The target is a GNAT family acetyltransferase from Bacilli.

Target sequence: MSNYTIIDLNQQPHLIPSAAQWFSQKWQIPAEAYQASMQEMLTSENHVPHWWVCLNKQQDIVAGVGVIDNDFHNRADLTPNLCALYVEPTFRHQGLAGILLTTVGDFLANSGFKKLYLLTDHTTFYERYDWEFLTMVTTEEQSCARIYQKQLRQ

Starting minibinder sequence: MHVRYRVSRRLLAWIKQYARRKARRDGGYVIRARWRDRNGEVRIEAFRVDREAAEFVAEVAGKTATSAESEVEVSRA

Folding the sequences together gives this model.
Amino acid sequence: MSNYTIIDLNQQPHLIPSAAQWFSQKWQIPAEAYQASMQEMLTSENHVPHWWVCLNKQQDIVAGVGVIDNDFHNRADLTPNLCALYVEPTFRHQGLAGILLTTVGDFLANSGFKKLYLLTDHTTFYERYDWEFLTMVTTEEQSCARIYQKQLRQ
Amino acid sequence: MHVRYRVSRRLLAWIKQYARRKARRDGGYVIRARWRDRNGEVRIEAFRVDREAAEFVAEVAGKTATSAESEVEVSRA
């Protein structure tokens, strides 16, 4: 039996307030911003934005990930974007990041998307999960960052 | 309503994207974002939005107001 449960927040909206607080603590954006994005998920026609958390047996949030239209860069054509991937330190190295990446990819493929993009400062981490470097972009904060892409299976 | 808050560049980026998605020509409120770009020039971007979006941005910005240089202003159009 798995020690972890992946929660699609669209299917369990009562968890949205606690999830928004959890993402806020990890990413230094007010919880109200995450809650607004998660509320938009509930009425989205194209399945973006979309949000997931991972619960342990104690029902604590130990990881999470989202998909949004644009993760604050100058290439609006590179959409949608996986964002906010985080695994709590004590739960790392157990494959949770890989499971979340697969979950997001499968969801978007089933929703009709052909590609998924990701903005990062990492150079090699996502290559281990079959992501491919695509280009450098300018962020809203006027710095350079990397876009990786993943071709989704149909 | 007419409020102005200094906000981090990260929060301002989020506000601009949110306001862009909520923008409408018949909006009764304006969100104005002001920041310095990497060349030191002051940039301003403004969005007409409805009352609900304006109140939400004012609430979010007000909770996190700092001594940062970037600024958001929300006012009636």
């Amino acid at each position: 039996m798995s020690n972890y449960t992946i929660i699609d927040l669209n299917q369990q909206p009562h968890l949205i307030p606690s999830a928004a607080q959890w993402f806020s603590q990890k990413w230094q954006i007010p919880a109200e911003a995450y809650q607004a994005s998660m509320q938009e998920m509930l009425t989205s026609e194209n399945h973006v934005p979309h949000w997931w958390v991972c619960l342990n047996k104690q029902q604590d949030i130990v990881a999470g990930v989202g998909v949004i239209d644009n993760d604050f860069h100058n290439r609006a054509d590179l959409t949608p974007n996986l964002c906010a991937l985080y695994v709590e330190p004590t739960f790392r190295h157990q494959g949770l990041a890989g499971i979340l990446l697969t979950t997001v990819g499968d969801f978007l493929a089933n929703s009709g998307f052909k590609k998924l993009y990701l903005l990062t400062d990492h150079t090699t981490f996502y290559e281990r999960y079959d992501w491919e470097f695509l280009t450098m972009v300018t962020t809203e904060e006027q710095s350079c960052a990397r876009i990786y892409q993943k071709q989704l299976r149909q | 309503m007419h409020v102005r808050y200094r906000v981090s560049r990260r929060l301002l980026a989020w506000i601009k994207q949110y306001a862009r998605r909520k923008a409408r020509r018949d909006g009764g409120y304006v969100i104005r974002a002001r920041w310095r770009d990497r060349n030191g020039e002051v940039r301003i971007e403004a969005f007409r939005v409805d009352r609900e979006a304006a109140e939400f941005v004012a609430e979010v910005a007000g909770k996190t107001a700092t001594s940062a240089e970037s600024e958001v202003e929300v006012s009636r159009a």

All structures and effects on binding described here are computed estimates, untested by experiment.

## Design 1: Q17R and R38P

The binder's Gln17, in its first helix, hydrogen-bonds to the backbone of target Asn70, while its loop residue Arg38 rests against target Gln142. Do Q17R and R38P together compromise binding?

Result: Yes, predicted binding weakens, and the starting sequence remains the template. The model cannot place this binder reliably, so neither swap can be singled out.

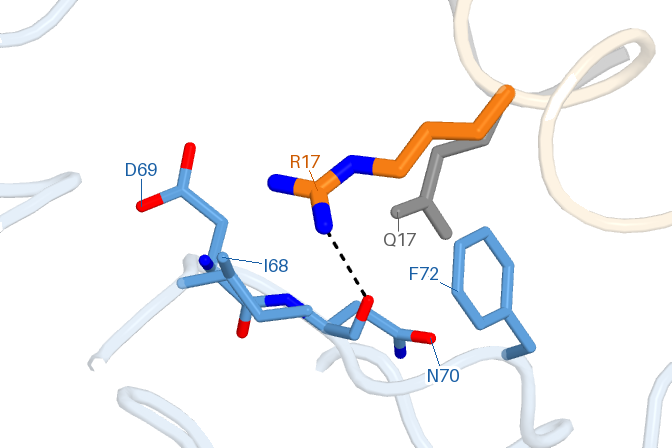
Q17R near target Asp69, Asn70 and Phe72, with the old side chain gray, the new one orange and target residues blue. Here and below, any dashes link polar atoms that lie close in one sampled model; the text goes by what most predictions agree on, which may be fewer bonds.

## Design 2: T64Y

Thr64, in the binder's second helix, touches Pro30 in a target loop. Would you judge that T64Y damages binding?

Result: It doesn't; predicted binding improves greatly, and this becomes the template. Tyr64 keeps the proline contact, lies against target Glu32 and hydrogen-bonds to it. A broad ring with a polar tip probably suits this patch, though contacts also shift elsewhere, with binder Arg10 gaining a salt bridge to target Glu141.

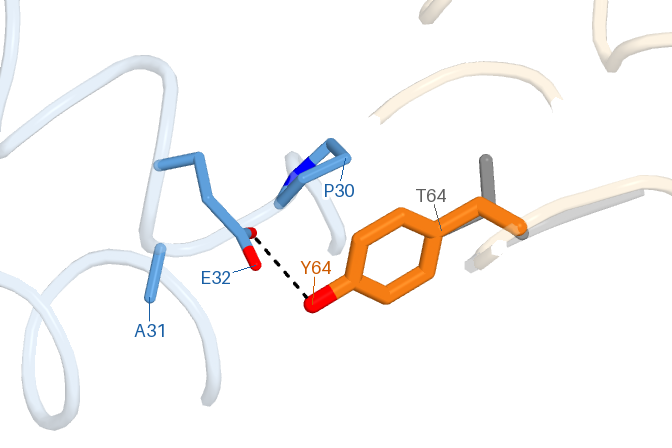
T64Y beside target Pro30, Ala31 and Glu32.

## Design 3: Q17W and K63N

In the template, Gln17 bonds to the backbone of target Asn70 and touches target Phe72, while Lys63, in the second helix, forms a salt bridge with target Glu32. Do Q17W and K63N do anything to binding at all?

Result: Yes, they are predicted to weaken it sharply, and both are dropped. No reliable bound arrangement emerges. Crowding by tryptophan or loss of the lysine's charge could each contribute.

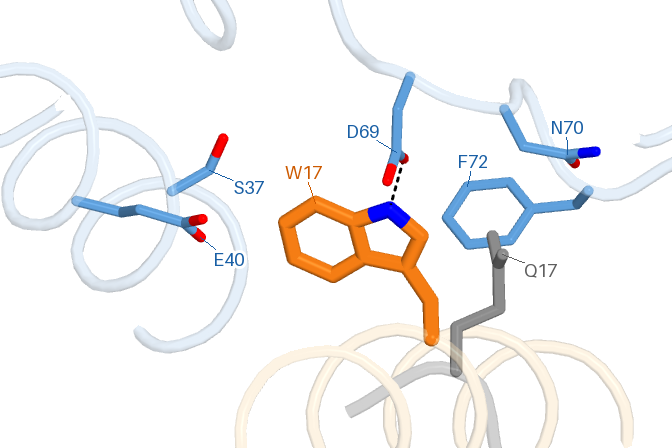
Q17W near target Glu40, Asn70 and Phe72.

## Design 4: W35Y

Trp35, on the binder's second strand, only grazes target Gln142. Is W35Y harmful or helpful?

Result: Helpful, according to the prediction, and Tyr35 joins the template. It now sits against Gln142, perhaps because the smaller ring settles there more easily.

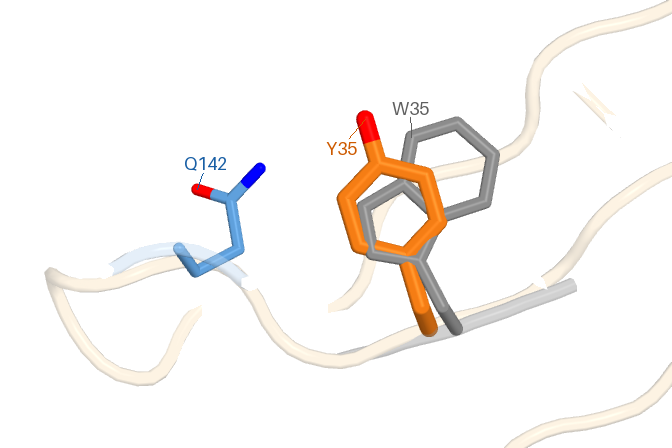
W35Y beside target Gln142.

## Design 5: K16T and R21N

From the binder's first helix, Lys16 forms a salt bridge with target Glu140, and Arg21 pairs with target Glu40 and Asp69. Do K16T and R21N compromise binding relative to the template?

Result: Yes, modelled binding declines, and the template stands. Thr16 hardly reaches Glu140, and Asn21 holds no lasting contact. Losing positive charges opposite acidic residues is the likely cause, though this design cannot divide the blame.

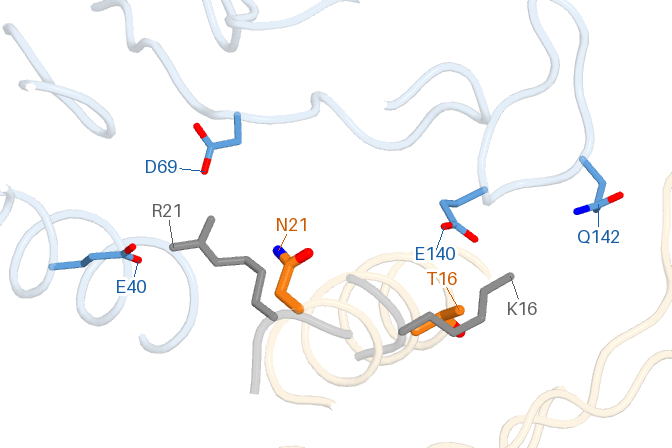
K16T and R21N with target Glu40, Asp69, Glu140 and Gln142.

## Design 6: W14L

Trp14, in the binder's first helix, nestles against target Ala33 and Phe72. Would you expect W14L to damage binding?

Result: It does; predicted binding suffers badly, so Trp14 stays. Leucine reaches Ala33 but not Phe72, and binder Tyr35 and Val60 lose their respective contacts with target Gln142 and Pro30. Hydrophobicity alone seems insufficient where the large ring spans two parts of the target.

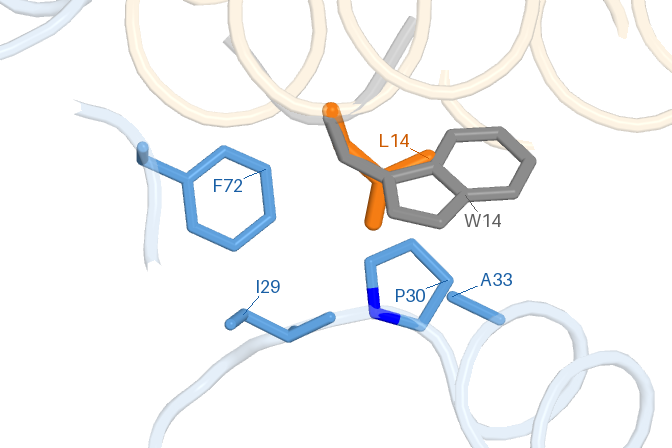
W14L among target Ile29, Pro30, Ala33 and Phe72.

## Design 7: D50S and E69D

The binder's Asp50 and Glu69 lie in loops, with no persistent contact to the target. Do D50S and E69D change binding at all?

Result: Not really; the pair is computed to be neutral, and the template is unchanged. Neither new residue engages the target, which probably explains the indifference.

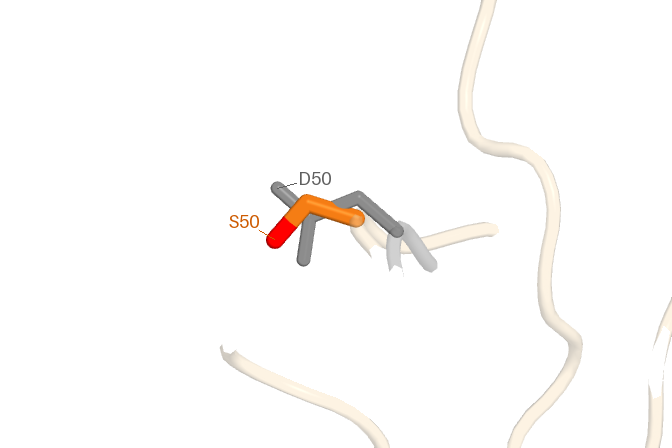
D50S, with no target residue close enough to draw.

## Design 8: D50S and V60L

The binder's Asp50 lies clear of the target, while its Val60, in the second helix, touches target Pro30 and Glu32. Is D50S with V60L harmful or helpful?

Result: Helpful, the model suggests, and both swaps enter the template. Ser50 stays out of contact, and Leu60 meets the same partners as valine. Since D50S appears in a neutral pair in design 7, leucine is the likelier contributor, perhaps by filling the space more fully.

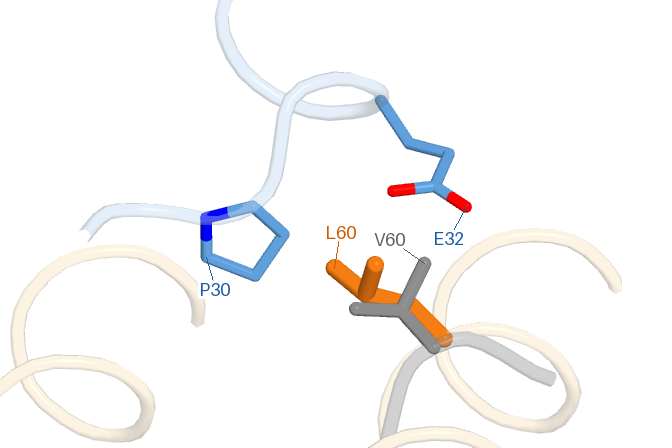
V60L beside target Pro30 and Glu32.

## Design 9: Y64R

The binder's Tyr64 covers target Pro30 and Glu32 and hydrogen-bonds to the latter. Does Y64R compromise binding?

Result: Yes, predicted binding falls steeply, and Tyr64 is kept. Arg64 touches Pro30 and forms a salt bridge with Glu32, but no longer lies snugly against it. A charge pair apparently cannot replace the ring's fit.

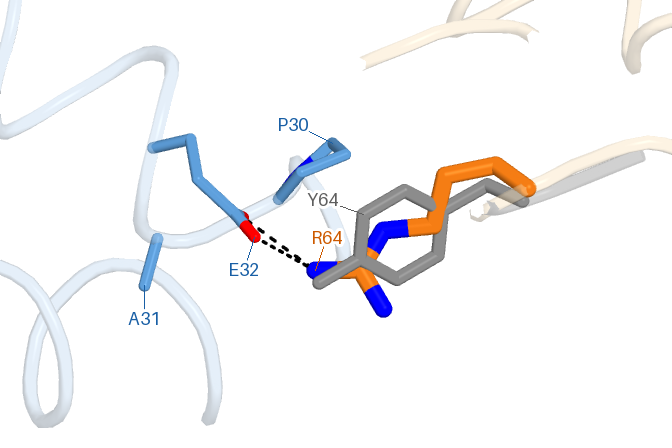
Y64R beside target Pro30, Ala31 and Glu32.

## Design 10: L11Q

Leu11, in the binder's first helix, also leans on target Pro30. In your assessment, does L11Q damage binding?

Result: It does; computed binding is far weaker, so Leu11 remains. Gln11 still touches Pro30, and the binder even gains contacts elsewhere, so the contacts do not explain the loss. Partly burying a polar amide against proline may be costly.

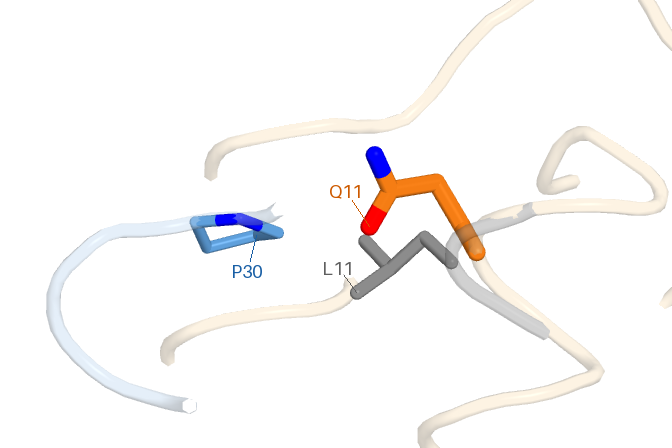
L11Q beside target Pro30.

## Design 11: R38L

The binder's Arg38 lies against target Gln142 and shares a backbone hydrogen bond with it. Does R38L do anything to binding?

Result: Not really; predicted binding is about the same, and the template keeps Arg38. Leu38 preserves both interactions and also touches target Thr138. A backbone bond needs no particular side chain, which may help explain the tolerance.

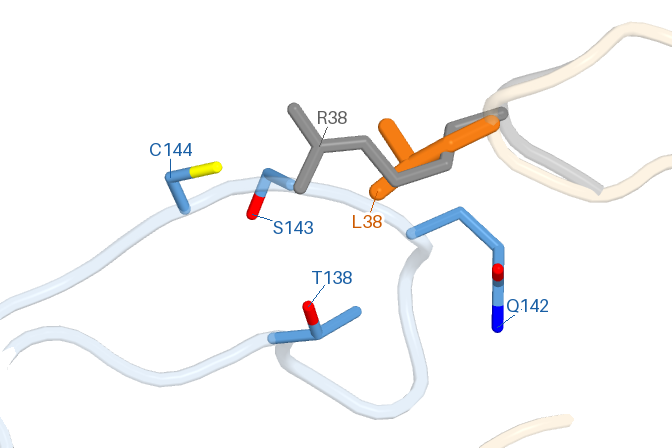
R38L near target Thr138, Gln142, Ser143 and Cys144.

## Design 12: R21M

In the current template, Arg21 forms a salt bridge with Glu40 on a target helix. Is R21M harmful or helpful?

Result: Harmful, by the prediction, so the swap is left behind. Met21 only brushes Glu40. Methionine offers much of arginine's length without its charge, suggesting that the charge matters.

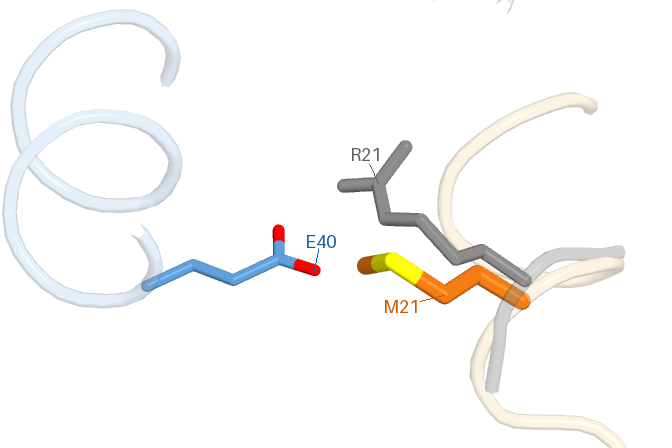
R21M beside target Glu40.

## Design 13: R38Y

Return to the binder's Arg38, with its close contact and backbone hydrogen bond to target Gln142. Does R38Y compromise binding?

Result: No, it is predicted to roughly match the template, which stays as it is. Tyr38 touches Gln142 without the hydrogen bond, and binder Arg10 and Arg20 lose salt bridges to target Glu141 and Glu140. The contacts leave unexplained why these losses cost so little.

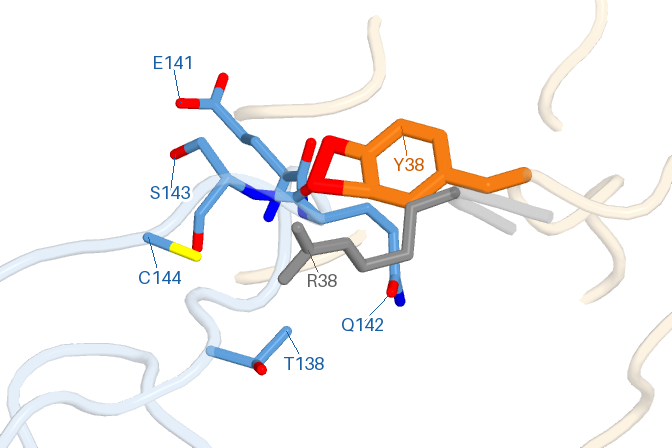
R38Y near target Thr138, Glu141 and Gln142.

## Design 14: K16R

The binder's Lys16 pairs with Glu140 in a target loop. Would you say K16R damages binding?

Result: It doesn't; modelled binding is stable, and the template retains Lys16. Arg16 keeps the salt bridge and adds a hydrogen bond to the backbone of Glu140, with no evident benefit. Either positive side chain seems adequate.

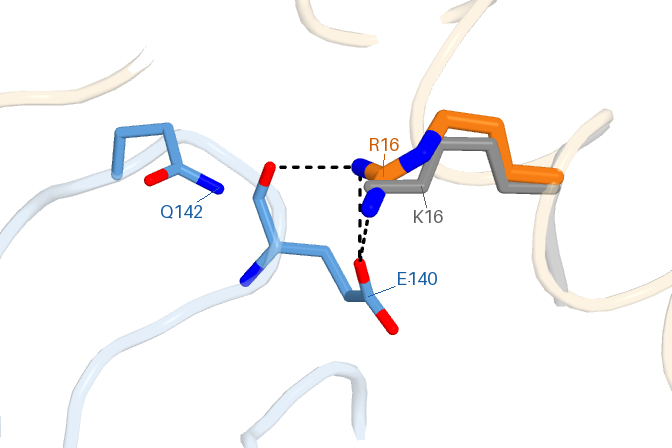
K16R beside target Glu140 and Gln142.

## Design 15: Y64E

Recall that the binder's Tyr64 rests on target Pro30 and hydrogen-bonds to target Glu32. Does Y64E affect binding at all?

Result: Yes, it is expected to weaken it, and tyrosine stays. Glu64 makes no sustained contact with the target. It lacks the ring and is probably repelled by Glu32.

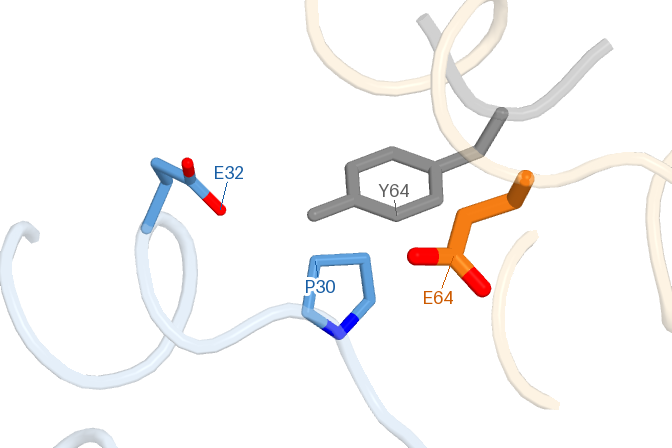
Y64E near target Pro30 and Glu32.

## Design 16: R21Y

The binder's Arg21 offers its positive charge to target Glu40. Is R21Y harmful or helpful?

Result: Harmful, in the model, so Arg21 is retained. Tyr21 touches Glu40 and hydrogen-bonds to it, but a neutral partner seems a poor substitute for the salt bridge, as with methionine.

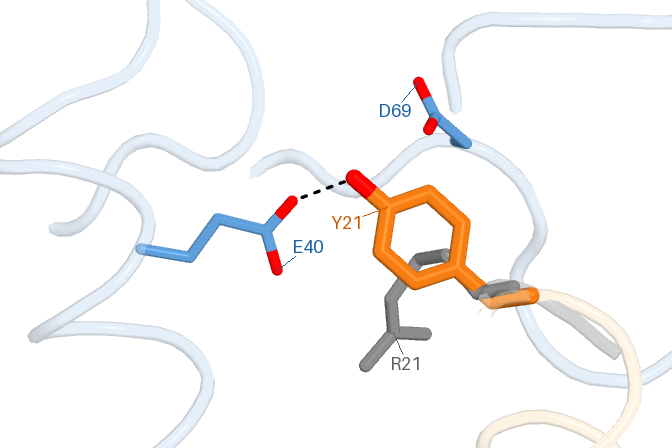
R21Y near target Glu40 and Asp69.

## What this target wants from a binder

Design 8 ranks best overall. It carries W35Y, D50S, V60L and T64Y, and is predicted to bind far better than the start, with a confidently modelled interface.

Final sequence: MHVRYRVSRRLLAWIKQYARRKARRDGGYVIRARYRDRNGEVRIEAFRVSREAAEFVAELAGKYATSAESEVEVSRA

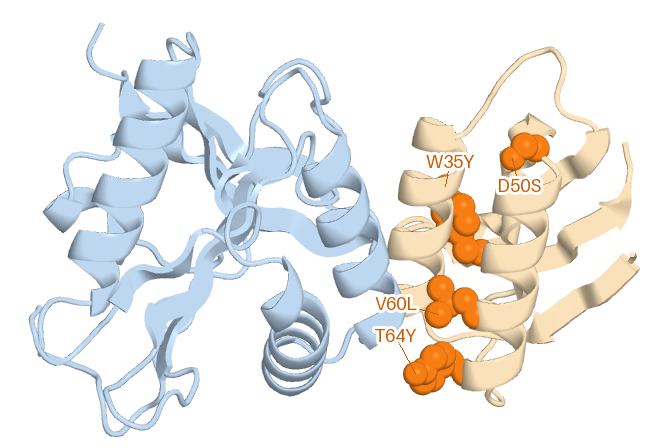
The final complex, with the target pale blue, the binder pale orange and side chains that differ from the start as orange spheres.

The predictions favor nonpolar and aromatic side chains around target Pro30: leucine at binder positions 11 and probably 60, and tyrosine at 64, which also bonds to target Glu32. Nearby, they favor binder Trp14 spanning target Ala33 and Phe72, and elsewhere binder Tyr35 against target Gln142.

They also favor positive charges facing the target's acids: arginine at binder position 21 for Glu40, and lysine or arginine at 16 for Glu140. Binder Gln17 and Lys63 seem worth keeping, although they are changed only in paired swaps. Binder position 38 accepts arginine, leucine or tyrosine.

The changes to avoid in the binder, on these predictions, are a polar residue at 11, a smaller one at 14, a neutral one at 21, and a charge of either sign in place of the ring at 64.